The target is an actinomycete protein containing an Activator of Hsp90 ATPase homologue 1/2-like C-terminal domain: MNAAPNTTPDNTGSKKDAGWEVGVRETVDVPLPVVWQYLVSAGVPVWLGKGELRGVKGFTYSMADGVRGEVLAYTEGSKIRLSWRPDDWPHDTVLVISVKEVEAGTTIAIHHQELADRDERRMMLGHWKNVVGDLAKALS

The starting binder is a 116-residue nanobody: QLQLVESGGGLVQAGGSMRLSCAASGTFEAISMGWHRQAPGKQRELVAKIILDYSRYDDSVKGRFTISRDNTKNTVYLQMNSLKVEDTAVYYCAAWVYDGGWGEYWGQGTQVTVSS

This is the structural model for those sequences.
């Protein structure tokens, strides 16, 4: 299964000094405030994992599945930037989840940066495509 | 495993009102809950859905139907007013739950018949 064959610009093949990255997005016909409230509440288990996440810079989180990190930046109604590291990985990554109002509703975007190599990038692209699809399904 | 139990269907005259209830069993929180309906010879269609405090409705029922949720009873309701013959259908309660993966759960359905 591949991403939809469209012109969506996700920079999934980029190789940089700071690491590899991927991006995925979906648009839902739901007002941005509702989407945001969902993402920071009932939606947290869908995109981050089962555990507490507070929207404040410096909050450290640890999810039941072993993913842990810190909130690096938080803009209410706009985006969360956090460090993201699974138990079995030897390095941190950076994860950004954001929302933007568009004519058709609200676009949810997930951008994952500082991946170690092409294999990690490919695995995470598949993962985030599934996650953003699940978020969109819950809101449709 | 989650079970949904609908109640409240039956026969009603056009212009009348009816309230459907759907109780969810188990210790879970559904991400969203809603009602679908299937008229004879037609595909199942969404009627109303509630996500947190946000409700959305099919255009054919806007202003006549109201979905609501009682979290203390883990129950969702569909208040149907100004009923029309074309509202005749089997009404299904649905819930979407995420616990390591999607769980989509449906009730058995309850018949609503609107007579002229």
């Amino acid at each position: 299964m591949n991403a939809a064959p469209n012109t969506t610009p996700d920079n999934t093949g980029s190789k940089k000094d700071a690491g590899w990255e991927v991006g995925v997005r979906e648009t839902v016909d739901v007002p941005l405030p509702v989407v945001w409230q969902y993402l920071v509440s009932a939606g947290v288990p869908v995109w981050l994992g089962k555990g507490e996440l507070r929207g404040v810079k410096g909050f450290t989180y640890s999810m039941a599945d072993g993913v842990r990190g810190e909130v690096l930046a938080y803009t209410e109604g706009s985006k969360i930037r956090l460090s993201w590291r699974p138990d079995d990985w030897p390095h941190d990554t950076v994860l950004v989840i954001s929302v933007k109002e568009v004519e058709a509703g609200t676009t949810i975007a997930i951008h994952h940066q500082e991946l170690a190599d092409r294999d990690e990038r490919r695995m995470m692209l598949g993962h985030w495509k599934n996650v953003v699809g699940d978020l969109a399904k819950a809101l449709s | 495993q989650l079970q949904l139990v609908e109640s409240g269907g039956g026969l009603v005259q056009a212009g009348g009102s009816m309230r459907l209830s759907c109780a969810a069993s188990g210790t879970f929180e559904a991400i969203s809950m809603g009602w679908h309906r299937q008229a004879p010879g037609k595909q199942r269609e969404l009627v109303a859905k509630i996500i947190l405090d946000y409700s959305r409705y099919d255009d054919s029922v806007k202003g006549r139907f109201t979905i609501s949720r009682d979290n203390t009873k883990n129950t969702v309701y569909l208040q149907m007013n100004s009923l029309k013959v074309e509202d005749t259908a089997v009404y299904y309660c649905a819930a979407w739950v995420y616990d390591g993966g999607w769980g989509e759960y449906w009730g058995q359905g309850t018949q609503v018949t609107v007579s002229s």

Residues are numbered sequentially along each chain, not by an antibody scheme. All structures are computed, and every statement about binding is a prediction from a modelled interface, not a measurement.

The site is a largely helical, hydrophobic patch with charged edges. In the binder's CDR2, Y54 lies against target V30, P31 and V34, L52 against Q37 and Y38, I51 against L139, and K49 against S140, while R56 forms a salt bridge and a backbone hydrogen bond with target D29. I31 in CDR1 also meets target Y38. From CDR3, Y98 covers target P45 and V46, and W102 covers target D134, K137 and A138. Each trial mutates the best design so far, called the parent.

Trial 1 makes K49A/W102K, replacing the lysine against target S140 and the tryptophan that hydrogen-bonds to target D134 and rests on K137 and A138. The variant shows a loss of predicted affinity. No reliable bound structure emerges. A flexible lysine probably substitutes poorly for the broad indole, especially beside the target's positive K137, but either mutation could be responsible.

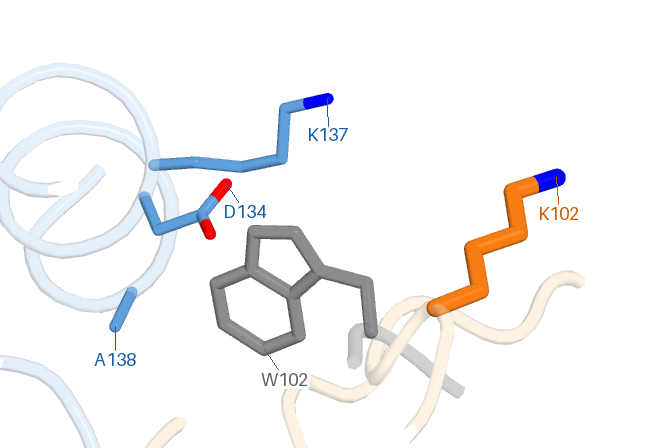
W102K near target D134, K137 and A138, with the old side chain gray, the new one orange and target residues blue. Throughout, dashed lines are the polar contacts of just the one model drawn; the discussion ignores those that don't recur across predictions.

Trial 2, I31V/Y54L, shortens the side chain on target Y38 and removes the ring over target V30, P31 and V34. In this model, the pair appears to leave the binder worse at binding the target. Its placement becomes uncertain. Aromatic rings stack well on proline, and leucine may cover target P31 less effectively.

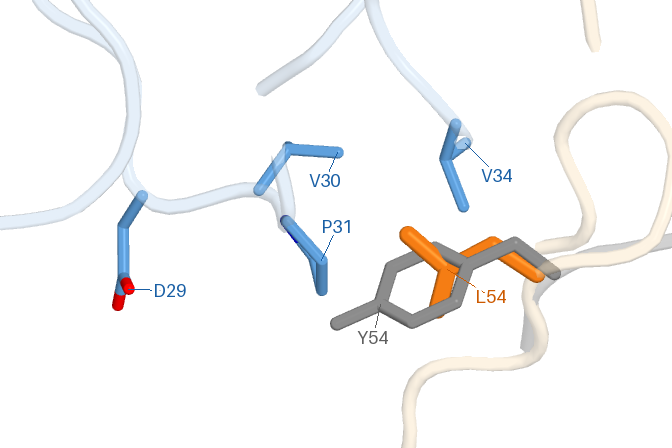
Y54L beside target D29, V30, P31 and V34.

Trial 3, I51R/L52V, alters the isoleucine touching target L139 and the leucine touching target Q37 and Y38. Predicted affinity after these mutations is reduced. The new contacts cannot be assigned with confidence. A charge in hydrophobic surroundings and a shorter reach at binder position 52 are both plausible costs.

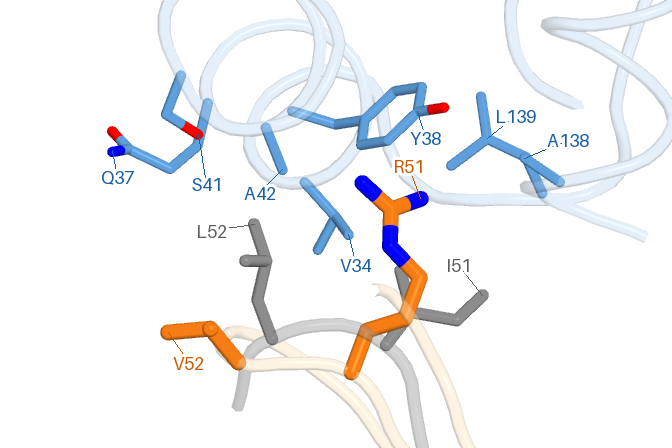
I51R/L52V overlaid on the parent's pose, with target V34, Q37, Y38 and L139.

Trial 4 makes I31V/L52F, still on the starting design, where both residues touch target Y38 and L52 also touches target Q37. With this pair, predicted binding gets better, and the variant becomes the parent. V31 and F52 keep the same partners, and binder I51 now reaches target V34. Phenylalanine probably offers target Y38 a broader face, although its effect is not separated from that of I31V.

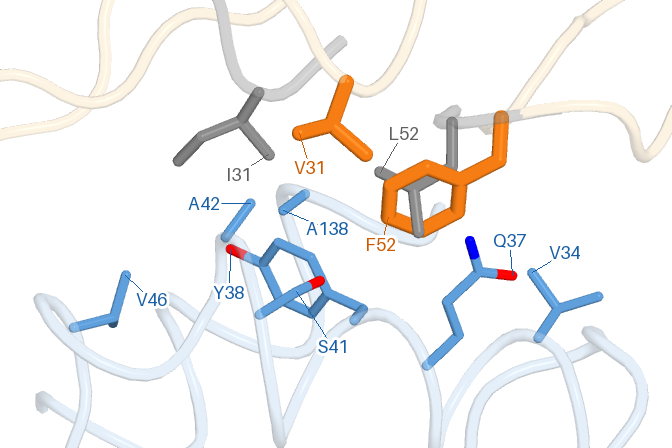
I31V/L52F among target residues including Q37, Y38 and A42.

Trial 5, Y54L/Y98F, replaces two tyrosines, the first on target V30, P31 and V34 and the second on target V46. The pair appears to impair modelled binding severely. There is no dependable pose to inspect. Y54L has now featured in two losses, which casts suspicion on removing that ring, though the missing hydroxyl at binder position 98 may also matter.

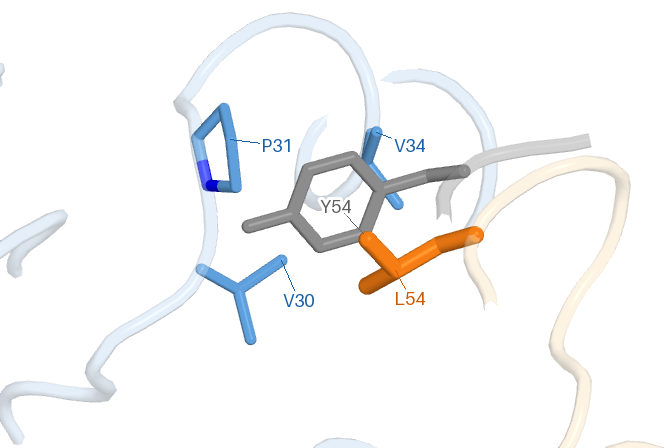
Y54L against target V30, P31 and V34.

Trial 6 is S32V alone, at a CDR1 serine that only grazes target A138. The model estimates that it boosts binding greatly, and it is carried forward. V32 itself just brushes target Y38 and A138, but binder V31 shifts from target Y38 to A42, and binder I51 picks up target V30. Such light direct contact hardly explains the size of the gain. A nonpolar, beta-branched residue may help seat the loop.

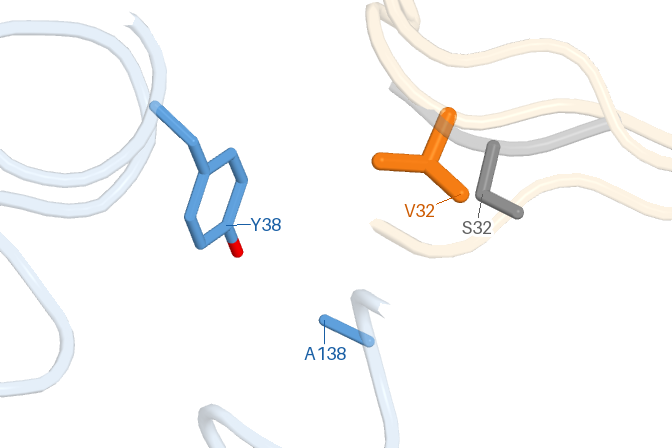
S32V next to target Y38 and A138.

Trial 7, V32S/I51L, restores serine in place of the valine near target Y38 and A138, and reshapes the isoleucine on target V30, V34 and L139. The result is a large loss of predicted affinity. S32 only skims target A138, as L51 does target V34 and L139. Binder K49 loses a hydrogen bond to the target A138 backbone, although binder V31 and R56 gain contact with target Y38 and S140, respectively. Undoing S32V could account for much of the loss.

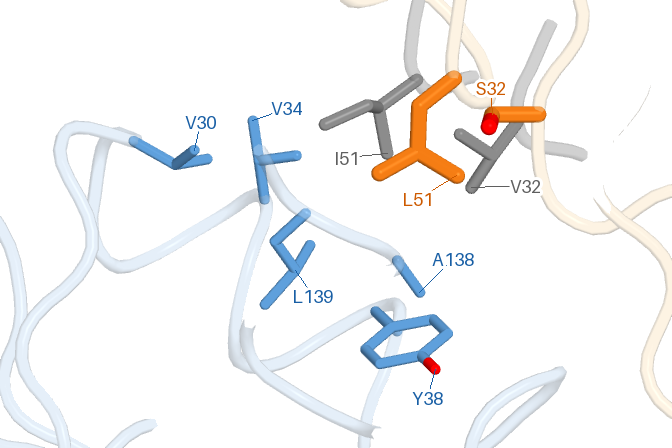
V32S/I51L with target V30, V34, Y38, A138 and L139.

Trial 8, I51L/Y98G, changes the same isoleucine on target V30, V34 and L139, and strips away the ring over target P45 and V46. In the model, this leaves the binder far worse at binding. It finds no convincing position on the target. Glycine probably uncovers that hydrophobic surface and loosens CDR3, but the share due to I51L is unknown.

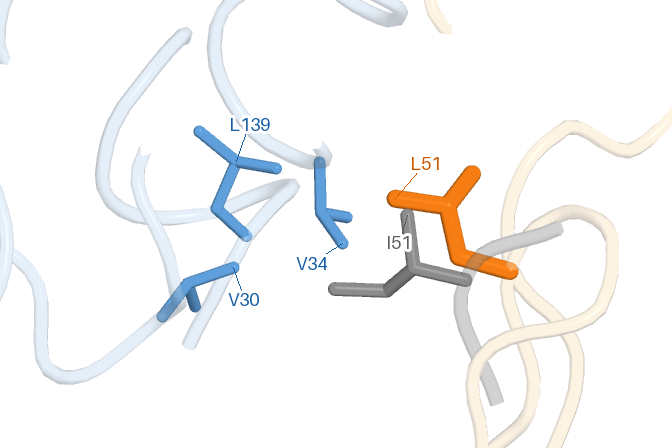
I51L beside target V30, V34 and L139.

Trial 9 makes I51Y/W102Q. In the parent, I51 meets target V30, V34 and L139, and W102 lies along target K137 and A138. Computed affinity is sharply reduced. With no trustworthy complex, the reasons are tentative: tyrosine may be too bulky at position 51, and glutamine lacks the indole's flat nonpolar surface.

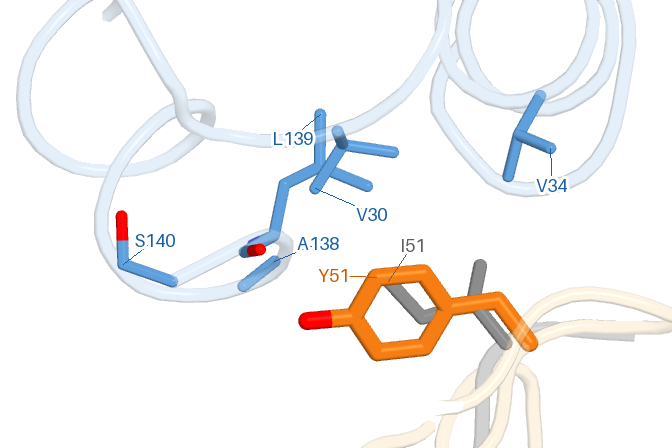
I51Y overlaid on the parent's pose, with target V30, V34, A138, L139 and S140.

Trial 10, I51L/Y98W, again replaces the isoleucine on target V30, V34 and L139, and enlarges the ring on target P45 and V46. Here predicted binding gets better, and both mutations enter the parent. W98 keeps the tyrosine's partners, reaches target D134 and hydrogen-bonds to the target P45 backbone, while L51 moves to target Y38. Binder V32, W96 and W102 gain contact with target A138, K137 and V46, respectively. Binder K49 lets go of target A138 and S140, and binder D99 loses a salt bridge to target K50. The indole's larger face and NH donor make Y98W the likelier contributor, though it is not tested alone.

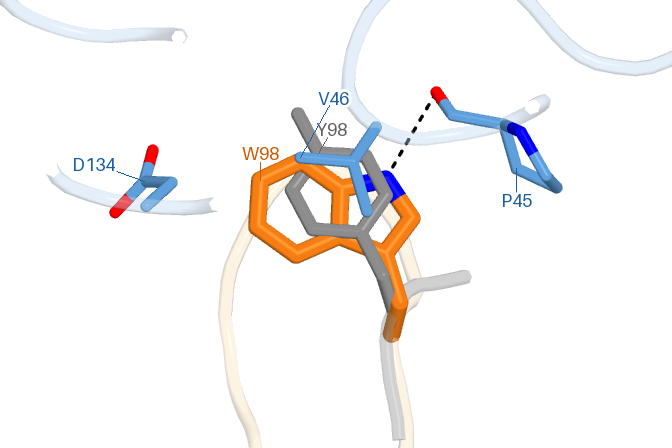
Y98W against target P45, V46 and D134.

Trial 11, E104T, changes a CDR3 glutamate that has no lasting contact with the target. It appears to have essentially no effect on predicted binding, and the parent stays. T104 makes no stable contact either, though binder V31 regains target Y38. The charge at this position seems dispensable.

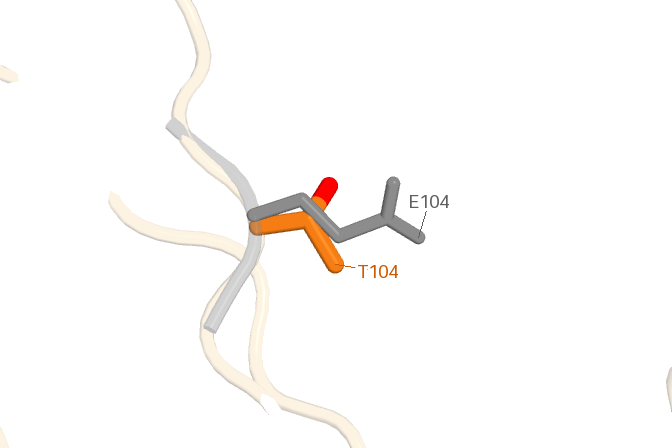
E104T, with no target residue near enough to draw.

Trial 12, L51W/Y54L, enlarges the leucine on target Y38 and replaces the tyrosine on target V30, P31 and V34. The model estimates that binding is greatly diminished. No clear binding geometry remains. This fits the earlier Y54L results, and tryptophan at position 51 may add crowding.

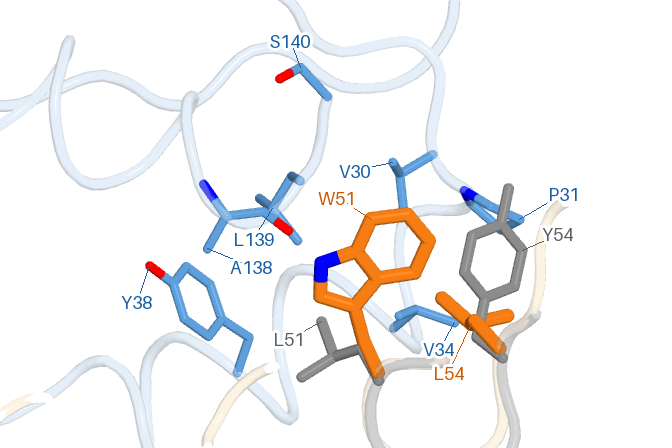
L51W/Y54L overlaid on the parent's pose, with target V30, P31, V34, Y38 and L139.

Trial 13, F52Y/Y54N, adds a hydroxyl to the ring on target Q37, Y38 and A42, and puts a small amide in place of the ring on target V30, P31 and V34. Predicted affinity takes a large loss. Y52 holds target Q37 and Y38 and hydrogen-bonds to target S41, but N54 retains only target V34, and binder W96 leaves target K137. Uncovering target V30 and P31 probably costs more than the new hydrogen bond returns.

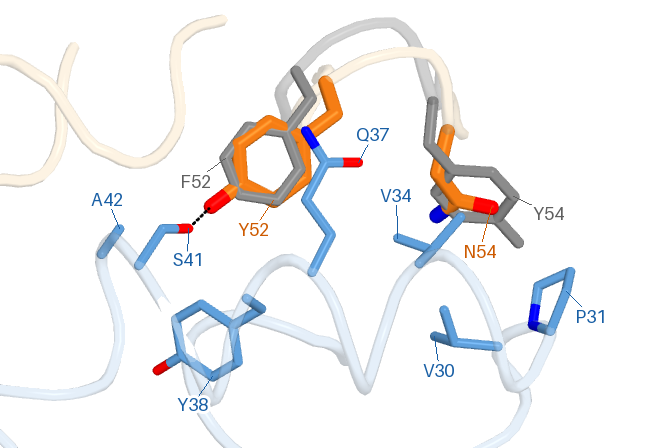
F52Y/Y54N with target V30, P31, V34, Q37, Y38, S41 and A42.

Trial 14, A30P/V32S, changes a CDR1 alanine with no persistent target contact and the valine now resting on target A138. In this model, the binder appears worse at binding. Neither new residue engages the target consistently. Losing the valine is a likely cause, given trial 6, although proline may also distort the loop.

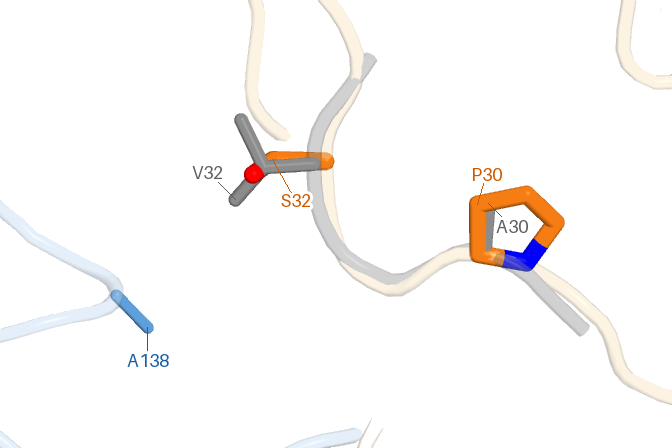
A30P/V32S with target A138.

Trial 15, W96L/E104T, replaces the tryptophan on target K137 along with the glutamate that lacks a regular partner. Predicted affinity is improved, and both mutations are kept. L96 sits against target A138, while T104 still has no stable contact. Since E104T alone is neutral on this parent, W96L probably supplies the gain, perhaps because a compact aliphatic side chain fits better beside the alanine.

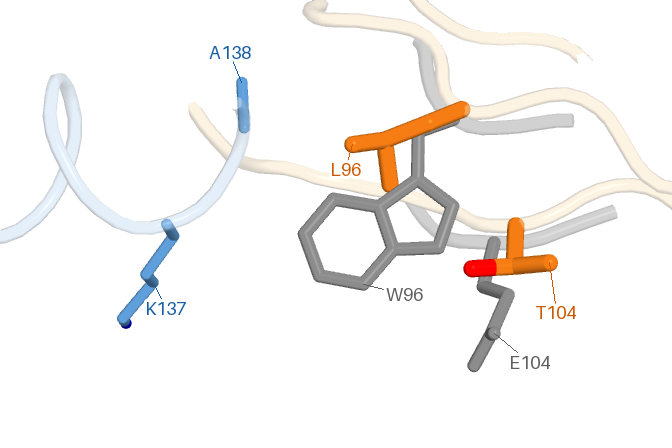
W96L/E104T with target K137 and A138.

The best design is that of trial 15, which carries I31V/S32V/I51L/L52F/W96L/Y98W/E104T, has a confidently modelled interface and is predicted to bind far better than the start: QLQLVESGGGLVQAGGSMRLSCAASGTFEAVVMGWHRQAPGKQRELVAKILFDYSRYDDSVKGRFTISRDNTKNTVYLQMNSLKVEDTAVYYCAALVWDGGWGTYWGQGTQVTVSS

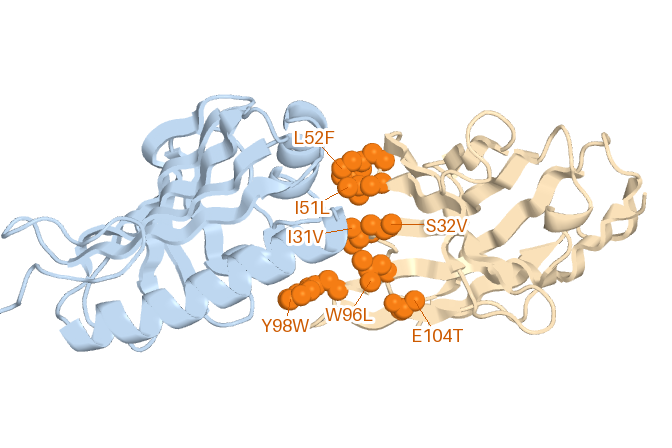
The final complex, with the target pale blue, the binder pale orange and side chains that differ from the start shown as orange spheres.

For this target, the predictions favor an interface carried by aromatic binder residues: Y54 over target V30, P31 and V34, F52 on target Q37 and Y38, W98 on target P45, V46 and D134, and W102 across target V46, K137 and A138. Between them they favor compact hydrophobic side chains, most clearly V32 and probably L96 against target A138, with V31 accommodated beside target Y38 and A42. Binder K49, R56 and W102 add hydrogen bonds to the target backbone at S140, D29 and D134, respectively, though the value of these is not isolated. Binder position 51 accepts isoleucine or, alongside W98, leucine, and position 104 takes glutamate or threonine.

The predictions argue against serine at binder position 32, against removing the rings at 54, 98 or 102, and against charged or bulky residues at 51. Apart from the first, these cautions rest on paired mutations, with the most consistent evidence behind keeping the ring at 54.